The nanobody in this study covers a patch of helices and loops on a fasciclin domain-containing protein from an Acidimicrobiia bacterium. Prolines, glycines and leucines make much of this surface nonpolar, with acidic side chains nearby. All structures and binding outcomes here are computational estimates, untested by experiment.

Target sequence: MWEILDTCLELSKARDYVEQAGLQDLLDDIEAPMTLLAPTNDAFEQLEQSPGGSELLADDEQLRDLMERHILQGRVRSGELFADEELETFGGDVLAVDLENETIEDATVEAPDLEEGNGVVHAIDLVLLP

Starting nanobody: QVQLQESGGGLVQPGGSLRLSCAASGSSFRTLIDGWYRQVPGKERELVATILTGSFTVFADSARGRFTISRGNAKNTVYLQMNNLKPEDTAVYYCWSLVRRRRQYETWGQGTQVTVSS

Modelled complex:
């Protein structure tokens, strides 16, 4: 997972925020594969420019809760992402899926099925705010 | 399109209190970030307070400790409680929201005048 985040220039903020949230070990666990719904750098920049957004991202507890909302247990490939109208996240939130428009909480998957080692990454165009 | 409507403005003496309300209306929408801005004529609007996920709030330095921001229980309503008001708090107050309705977009209220004068 980390090589995709390191080498993909559009996902460098997602990598940095996962690291800041202390979730790197969770995503590196070869015995428990994970799926990351990784917002693009533009998606994070939009939140950072929103009122209170940069303060939210600087608060360690809020950032961890937010990033856990972007993590699914197991290898969830794009076919499974759009199989049901709901996705349960690692953080315990339930994300709404629009099967007709293929969006997750209004986010569009810009680059699906980026696979590395024991994990899957999907690049999405919005940060998934609760 | 989601519409925001402010209420609760008016004239108050220094040291007094006001509670501003912002009601959001529309169909099939959710507010993601809510905030209050204010504008003095001839100046740019400035952020006063914002409320994000759950109870996470951010305040401008001039408002911190005197103002609180909250959401109502049943309706898409945001409140700004303003205590210990000062003449420099005189402005038009606007509510603002980042809303989700098929797409994310910003929307603004029409503004409500707050005047702090003895």

Residues are numbered sequentially along each chain, not by an antibody scheme. The binder's CDR2 lies along the target from Pro51 to Gln62, while CDR1 and CDR3 reach target Glu105, Asp106, Leu126 and Leu129. Each mutant is made from and compared with the current lead, initially the starting nanobody.

## Mutant 1

Binder tryptophan 96 is changed to glycine and arginine 102 to histidine. Trp96 rests against target Pro51, while Arg102 only grazes target Asp106. Predicted binding is greatly reduced, and no reliable complex emerges. Losing the ring against the proline is the likelier cause, although the changes are not separated.

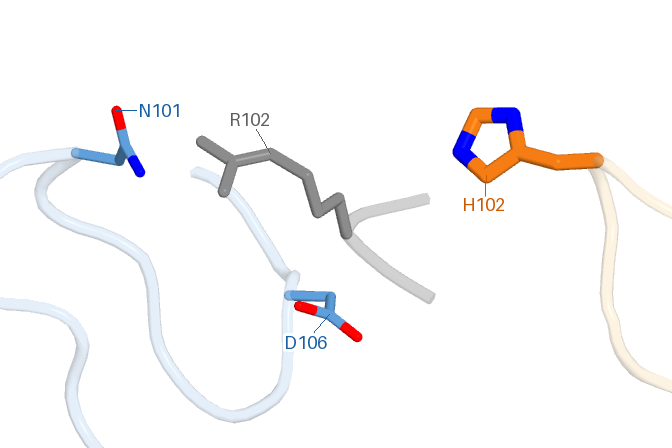
Arginine 102 to histidine, overlaid on the earlier pose, with the old side chain gray, the new one orange, and target Asn101 and Asp106 blue. Here and below, any dashes link polar atoms that lie close in one sampled model; the discussion ignores those that don't recur across predictions.

## Mutant 2

In CDR2, leucine 52 and phenylalanine 56 both change to tyrosine. Leu52 touches target Gly52 and Leu56, and Phe56 lies across target Glu55, Leu56, Asp59 and Gln62. The pair is computed to be highly unfavorable. The binder's placement becomes uncertain, perhaps because this snug region cannot accept added bulk and hydroxyl groups.

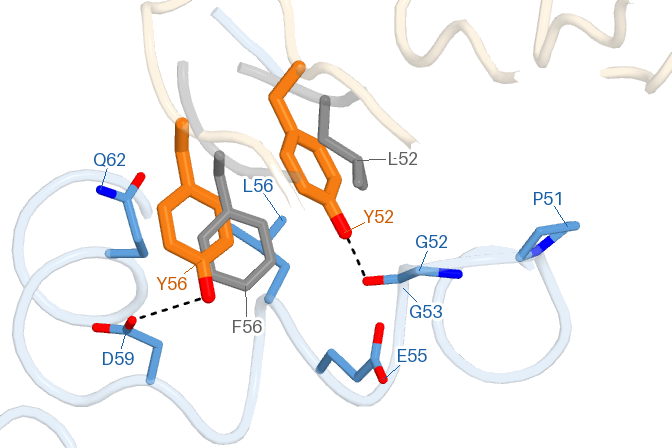
Leucine 52 and phenylalanine 56 to tyrosine, beside target Gly52, Glu55, Leu56 and Gln62.

## Mutant 3

The binder changes are threonine 53 to aspartate and phenylalanine 56 to arginine. Thr53 hydrogen-bonds to target Gln62 and touches target Pro130, near the helix that Phe56 covers. Predicted affinity is much lower, with no dependable arrangement of the chains. Both new charges may be costly to shield from water.

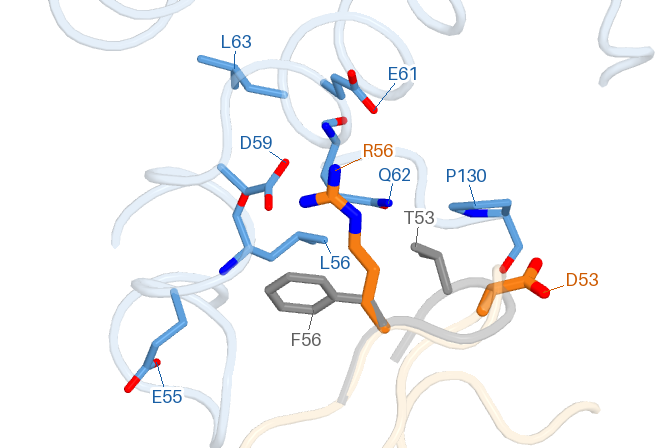
Threonine 53 to aspartate and phenylalanine 56 to arginine, overlaid on the earlier pose near target Leu56, Gln62 and Pro130.

## Mutant 4

Phenylalanine 56 to leucine alters the binder's broad helix contact, and arginine 102 to asparagine its faint contact with target Asp106. By the model, this mutant is far less likely to bind, and its contacts cannot be assigned. Since leucine is also nonpolar, hydrophobicity alone may be insufficient at position 56.

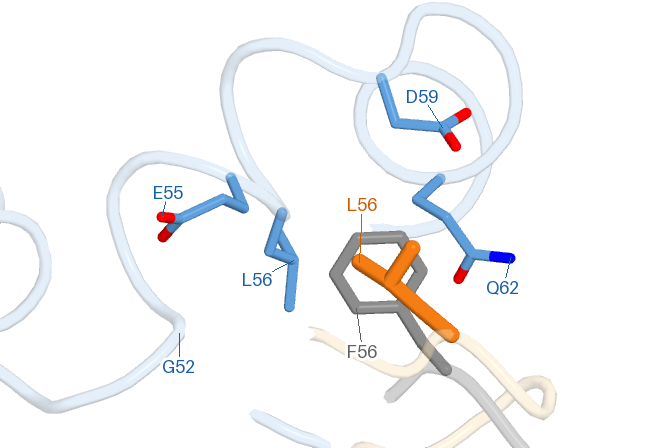
Phenylalanine 56 to leucine, with target Glu55, Leu56, Asp59 and Gln62.

## Mutant 5

Binder threonine 53 changes to isoleucine, valine 58 to lysine and arginine 102 to lysine. On the target, Thr53 meets Gln62 and Pro130, Val58 meets Gly52 and Glu55, and Arg102 brushes Asp106. The set is predicted to be strongly deleterious. No trustworthy complex explains why, though a long, charged lysine may fit poorly in valine's place.

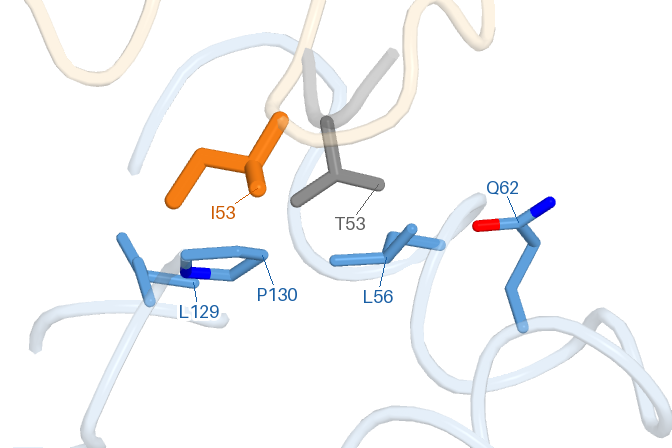
Threonine 53 to isoleucine, overlaid on the earlier pose near target Leu56, Gln62 and Pro130.

## Mutant 6

The binder receives leucine 32 to valine, threonine 50 to glycine and arginine 102 to leucine. Thr50 sits against target Pro51 and hydrogen-bonds to its backbone, whereas the other two make marginal contacts. Predicted binding is reduced. Gly50 and Leu102 have no lasting partner, and binder Thr53 loses its hydrogen bond. New contacts, including binder Tyr37 against target Pro51, apparently fail to compensate.

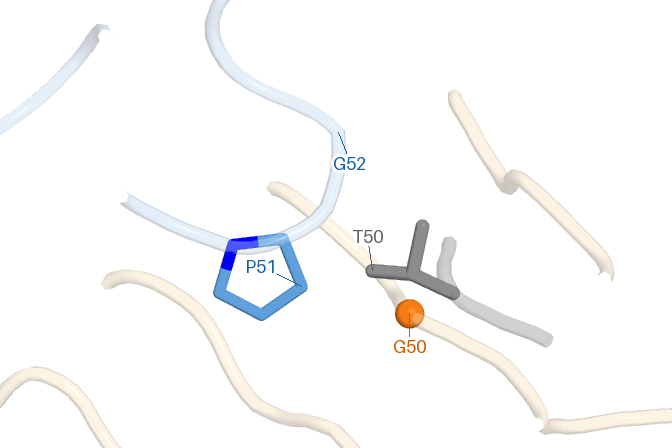
Threonine 50 to glycine, beside target Pro51 and Gly52.

## Mutant 7

Here binder arginine 30 changes to glutamine, phenylalanine 56 to tryptophan and valine 58 to isoleucine. Arg30 forms a salt bridge with target Glu105 but lies near the like charge of target Arg69; the others share target Glu55. Predicted affinity is far lower, and the binding geometry is unresolved. Crowding at the helix or loss of the salt bridge could be responsible.

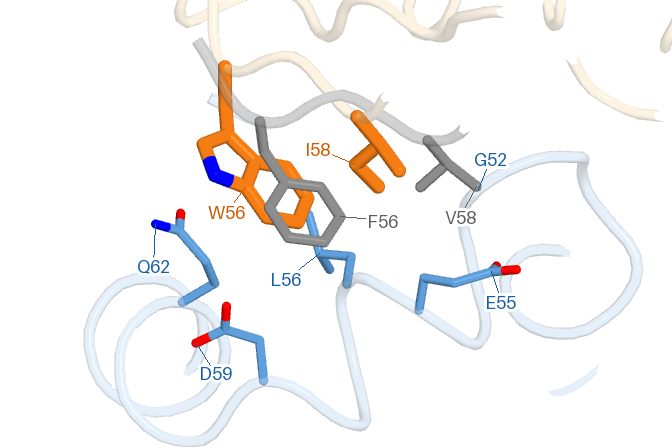
Phenylalanine 56 to tryptophan and valine 58 to isoleucine, with target Gly52, Glu55 and Leu56.

## Mutant 8

Arginine 30 to leucine and threonine 50 to isoleucine replace the binder's polar partners for target Glu105 and the Pro51 backbone. The result is computed to be unfavorable. Leu30 only skims the acidic loop, and Ile50 touches target Pro51 without a hydrogen bond. These losses probably outweigh new polar contacts from binder Lys75 and Arg100.

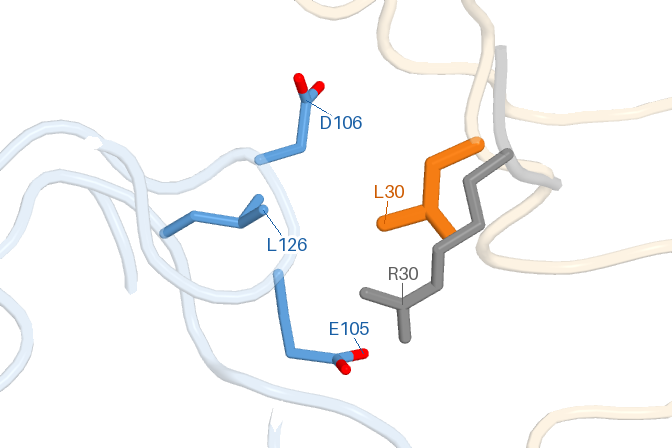
Arginine 30 to leucine, with the old binder overlaid on the new pose near target Glu105, Asp106 and Leu126.

## Mutant 9

Binder isoleucine 33 changes to leucine, leucine 52 to isoleucine and phenylalanine 56 to methionine. Ile33 contacts target Leu129, and the others share target Leu56. Predicted binding is sharply reduced, leaving no credible complex. All three replacements are hydrophobic, which suggests that shape matters here.

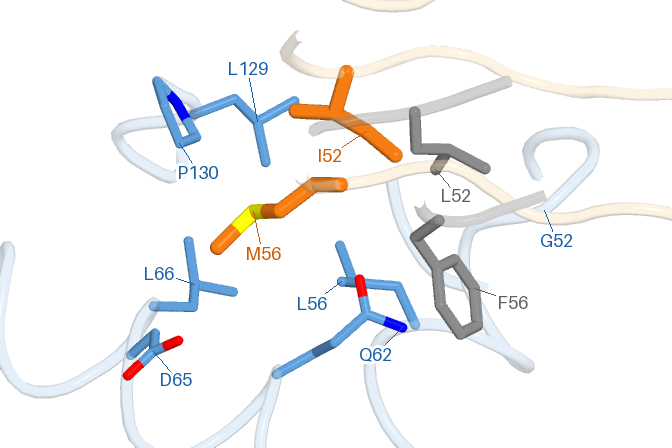
Leucine 52 to isoleucine and phenylalanine 56 to methionine, near target Gly52, Leu56, Gln62 and Leu129.

## Mutant 10

The only change is binder leucine 52 to valine, opposite target Gly52 and Leu56. Predicted binding is improved, and this mutant becomes the current lead. Val52 keeps both contacts, binder Arg100 gains a salt bridge to target Asp125, and binder Thr53 loses its hydrogen bond to target Gln62. The shorter side chain may let the nanobody settle more comfortably against the target.

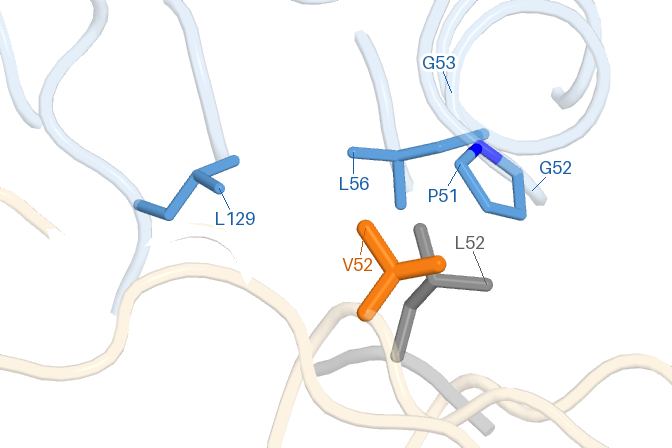
Leucine 52 to valine, with target Gly52, Leu56 and Leu129.

## Mutant 11

With Val52 retained, binder threonine 50 changes to leucine, phenylalanine 56 to methionine and valine 58 to arginine. The old residues line the target from Pro51 to Gln62. The model makes this mutant much less likely to bind and gives it no definite position. The longer or more flexible side chains may disrupt a close fit.

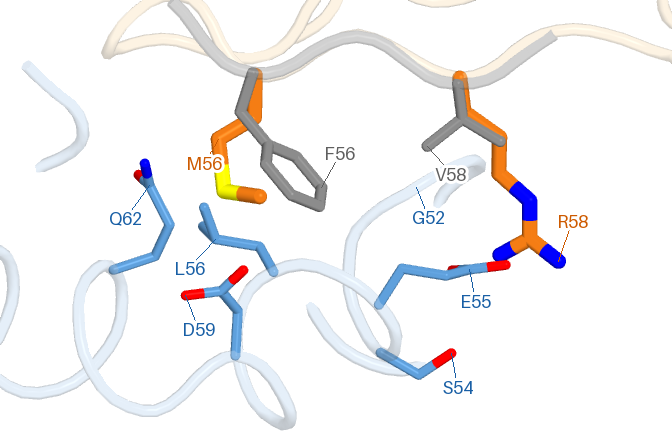
Phenylalanine 56 to methionine and valine 58 to arginine, overlaid on the earlier pose near target Gly52, Glu55 and Leu56.

## Mutant 12

The binder changes are threonine 50 to alanine, valine 58 to leucine and arginine 100 to glycine. The first two cover target Pro51, Gly52 and Glu55, while Arg100 engages target Asp106, Asp125 and Leu126. The combination is predicted to be severely deleterious. Without a reliable complex, the loss cannot be traced to any one change.

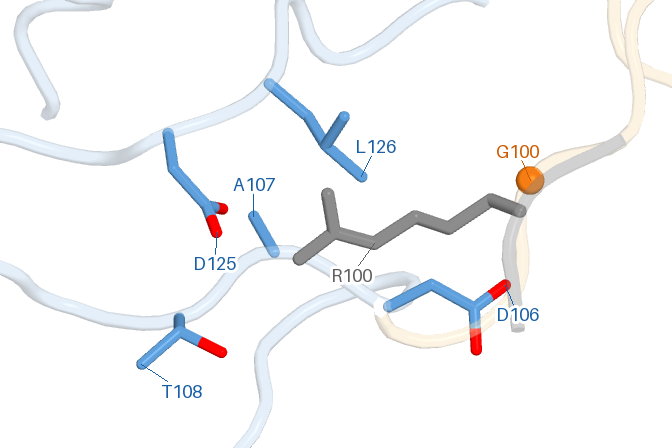
Arginine 100 to glycine, beside target Asp106, Asp125 and Leu126.

## Mutant 13

Binder leucine 32 changes to tyrosine and glycine 54 to proline. Leu32 scarcely reaches target Leu126 and Leu129, and Gly54 has no persistent contact. Predicted affinity is higher, so both changes enter the current lead. Tyr32 lies against both leucines and hydrogen-bonds to the backbone of target Val127, while Pro54 meets target Pro130. Tyrosine probably fills underused space, and proline may stiffen CDR2; either could contribute.

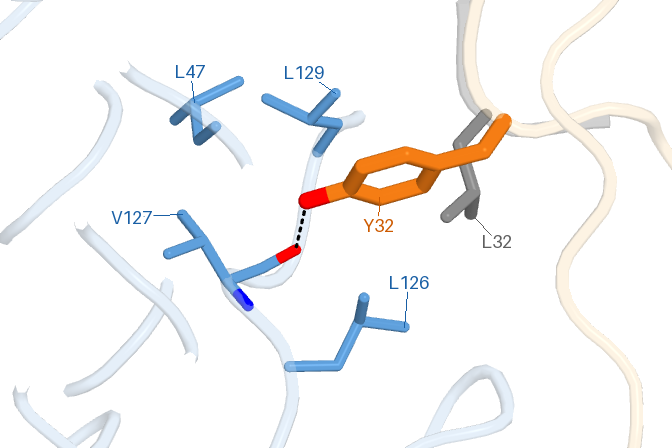
Leucine 32 to tyrosine, with target Leu47, Leu126, Val127 and Leu129.

## Mutant 14

Binder tyrosine 32 returns to leucine, and arginine 100 changes to tyrosine. Tyr32 spans target Leu126, Val127 and Leu129, while Arg100 pairs with target Asp125 and touches Leu126. These changes are computed to be unfavorable. Leu32 retains only target Leu126, and Tyr100 replaces the salt bridge with a hydrogen bond. This supports a role for Tyr32 without isolating it.

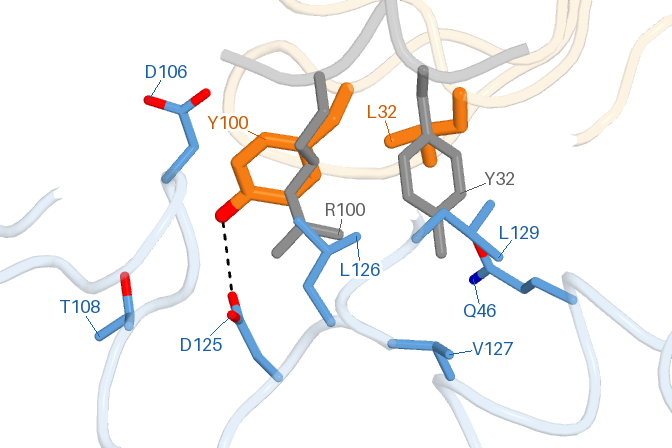
Tyrosine 32 to leucine and arginine 100 to tyrosine, near target Asp125, Leu126, Val127 and Leu129.

## Mutant 15

The binder receives serine 28 to glycine, arginine 100 to leucine and glutamine 104 to leucine. Ser28 has no regular partner, Arg100 contacts target Asp125 and Leu126, and Gln104 grazes target Gln46 and Leu126. The set is predicted to be beneficial and becomes the current lead.

Leu104 now rests on target Gln46 and Leu126, Leu100 touches target Asp106, and Gly28 remains unengaged. Binder Arg30 gains a hydrogen bond to the backbone of target Glu105, though binder Pro54 loses its contact with target Pro130. Better nonpolar packing may help offset the missing Asp125 salt bridge.

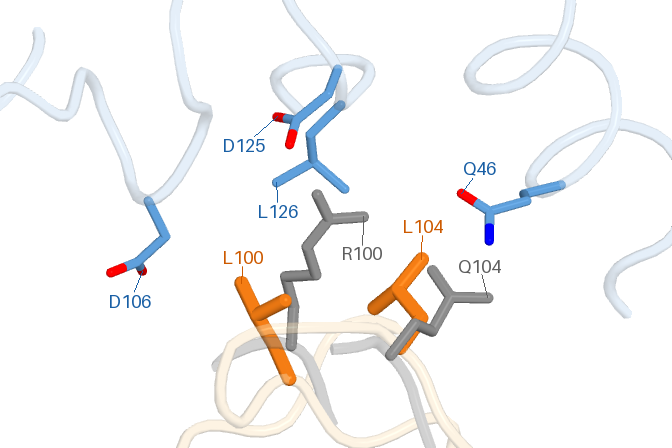
Arginine 100 and glutamine 104 to leucine, with target Gln46, Asp106, Asp125 and Leu126.

## Mutant 16

Binder tyrosine 32 changes to phenylalanine, valine 52 to isoleucine and leucine 100 to glycine. Tyr32 hydrogen-bonds to target Val127, Val52 touches target Gly52 and Leu56, and Leu100 meets target Asp106. Predicted binding is reduced. Phe32 makes broad nonpolar contact but lacks the hydrogen bond, Ile52 trades target Leu56 for Leu129, and Gly100 hardly reaches the target. Any of these losses might explain the decline, which comes despite new salt bridges elsewhere.

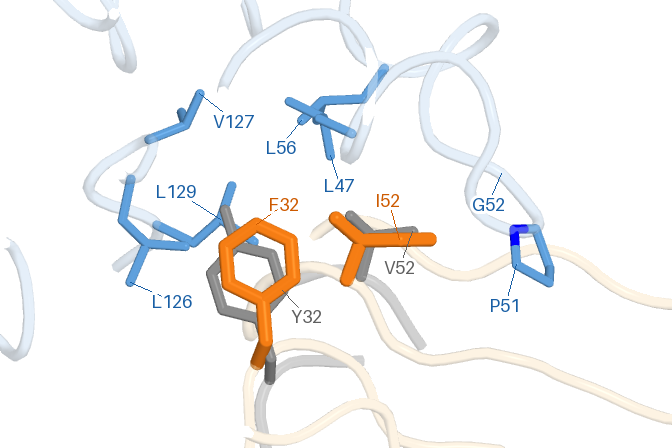
Tyrosine 32 to phenylalanine and valine 52 to isoleucine, near target Gly52, Leu56, Val127 and Leu129.

## What the target favors

Mutant 15 is the best design overall, with predicted binding greatly improved over the start. It carries serine 28 to glycine, leucine 32 to tyrosine, leucine 52 to valine, glycine 54 to proline, arginine 100 to leucine and glutamine 104 to leucine.

Final nanobody: QVQLQESGGGLVQPGGSLRLSCAASGSGFRTYIDGWYRQVPGKERELVATIVTPSFTVFADSARGRFTISRGNAKNTVYLQMNNLKPEDTAVYYCWSLVLRRRLYETWGQGTQVTVSS

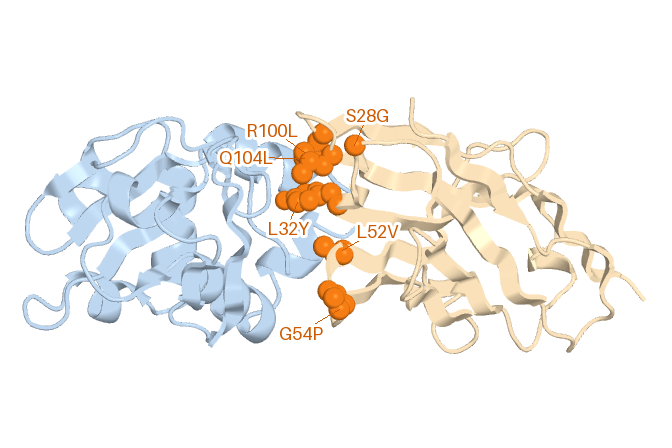
The final complex, with the target pale blue, the binder pale orange and side chains that differ from the start as orange spheres.

The predictions favor a close, mostly nonpolar fit around target Pro51 and the adjoining helix. Binder Leu47, Thr50 and Trp96 surround the proline, while compact Val52, Thr53 and Val58 and aromatic Phe56 cover the helix. Near target Leu126 and Leu129, the favored binder has hydrophobic Ile33 and Leu104, plus a tyrosine at 32 that offers both a ring and a hydrogen bond to the backbone. At the acidic loop of target Glu105 and Asp106, it keeps a positive Arg30, although position 100 can be leucine.

The predictions discourage stripping away binder Trp96, enlarging residue 52, adding charges to the contact face of CDR2, or replacing Thr50, Phe56 or Val58. These cautions come from combined changes, so they are less certain for any one position than the preference for valine over leucine at 52, which is tested alone.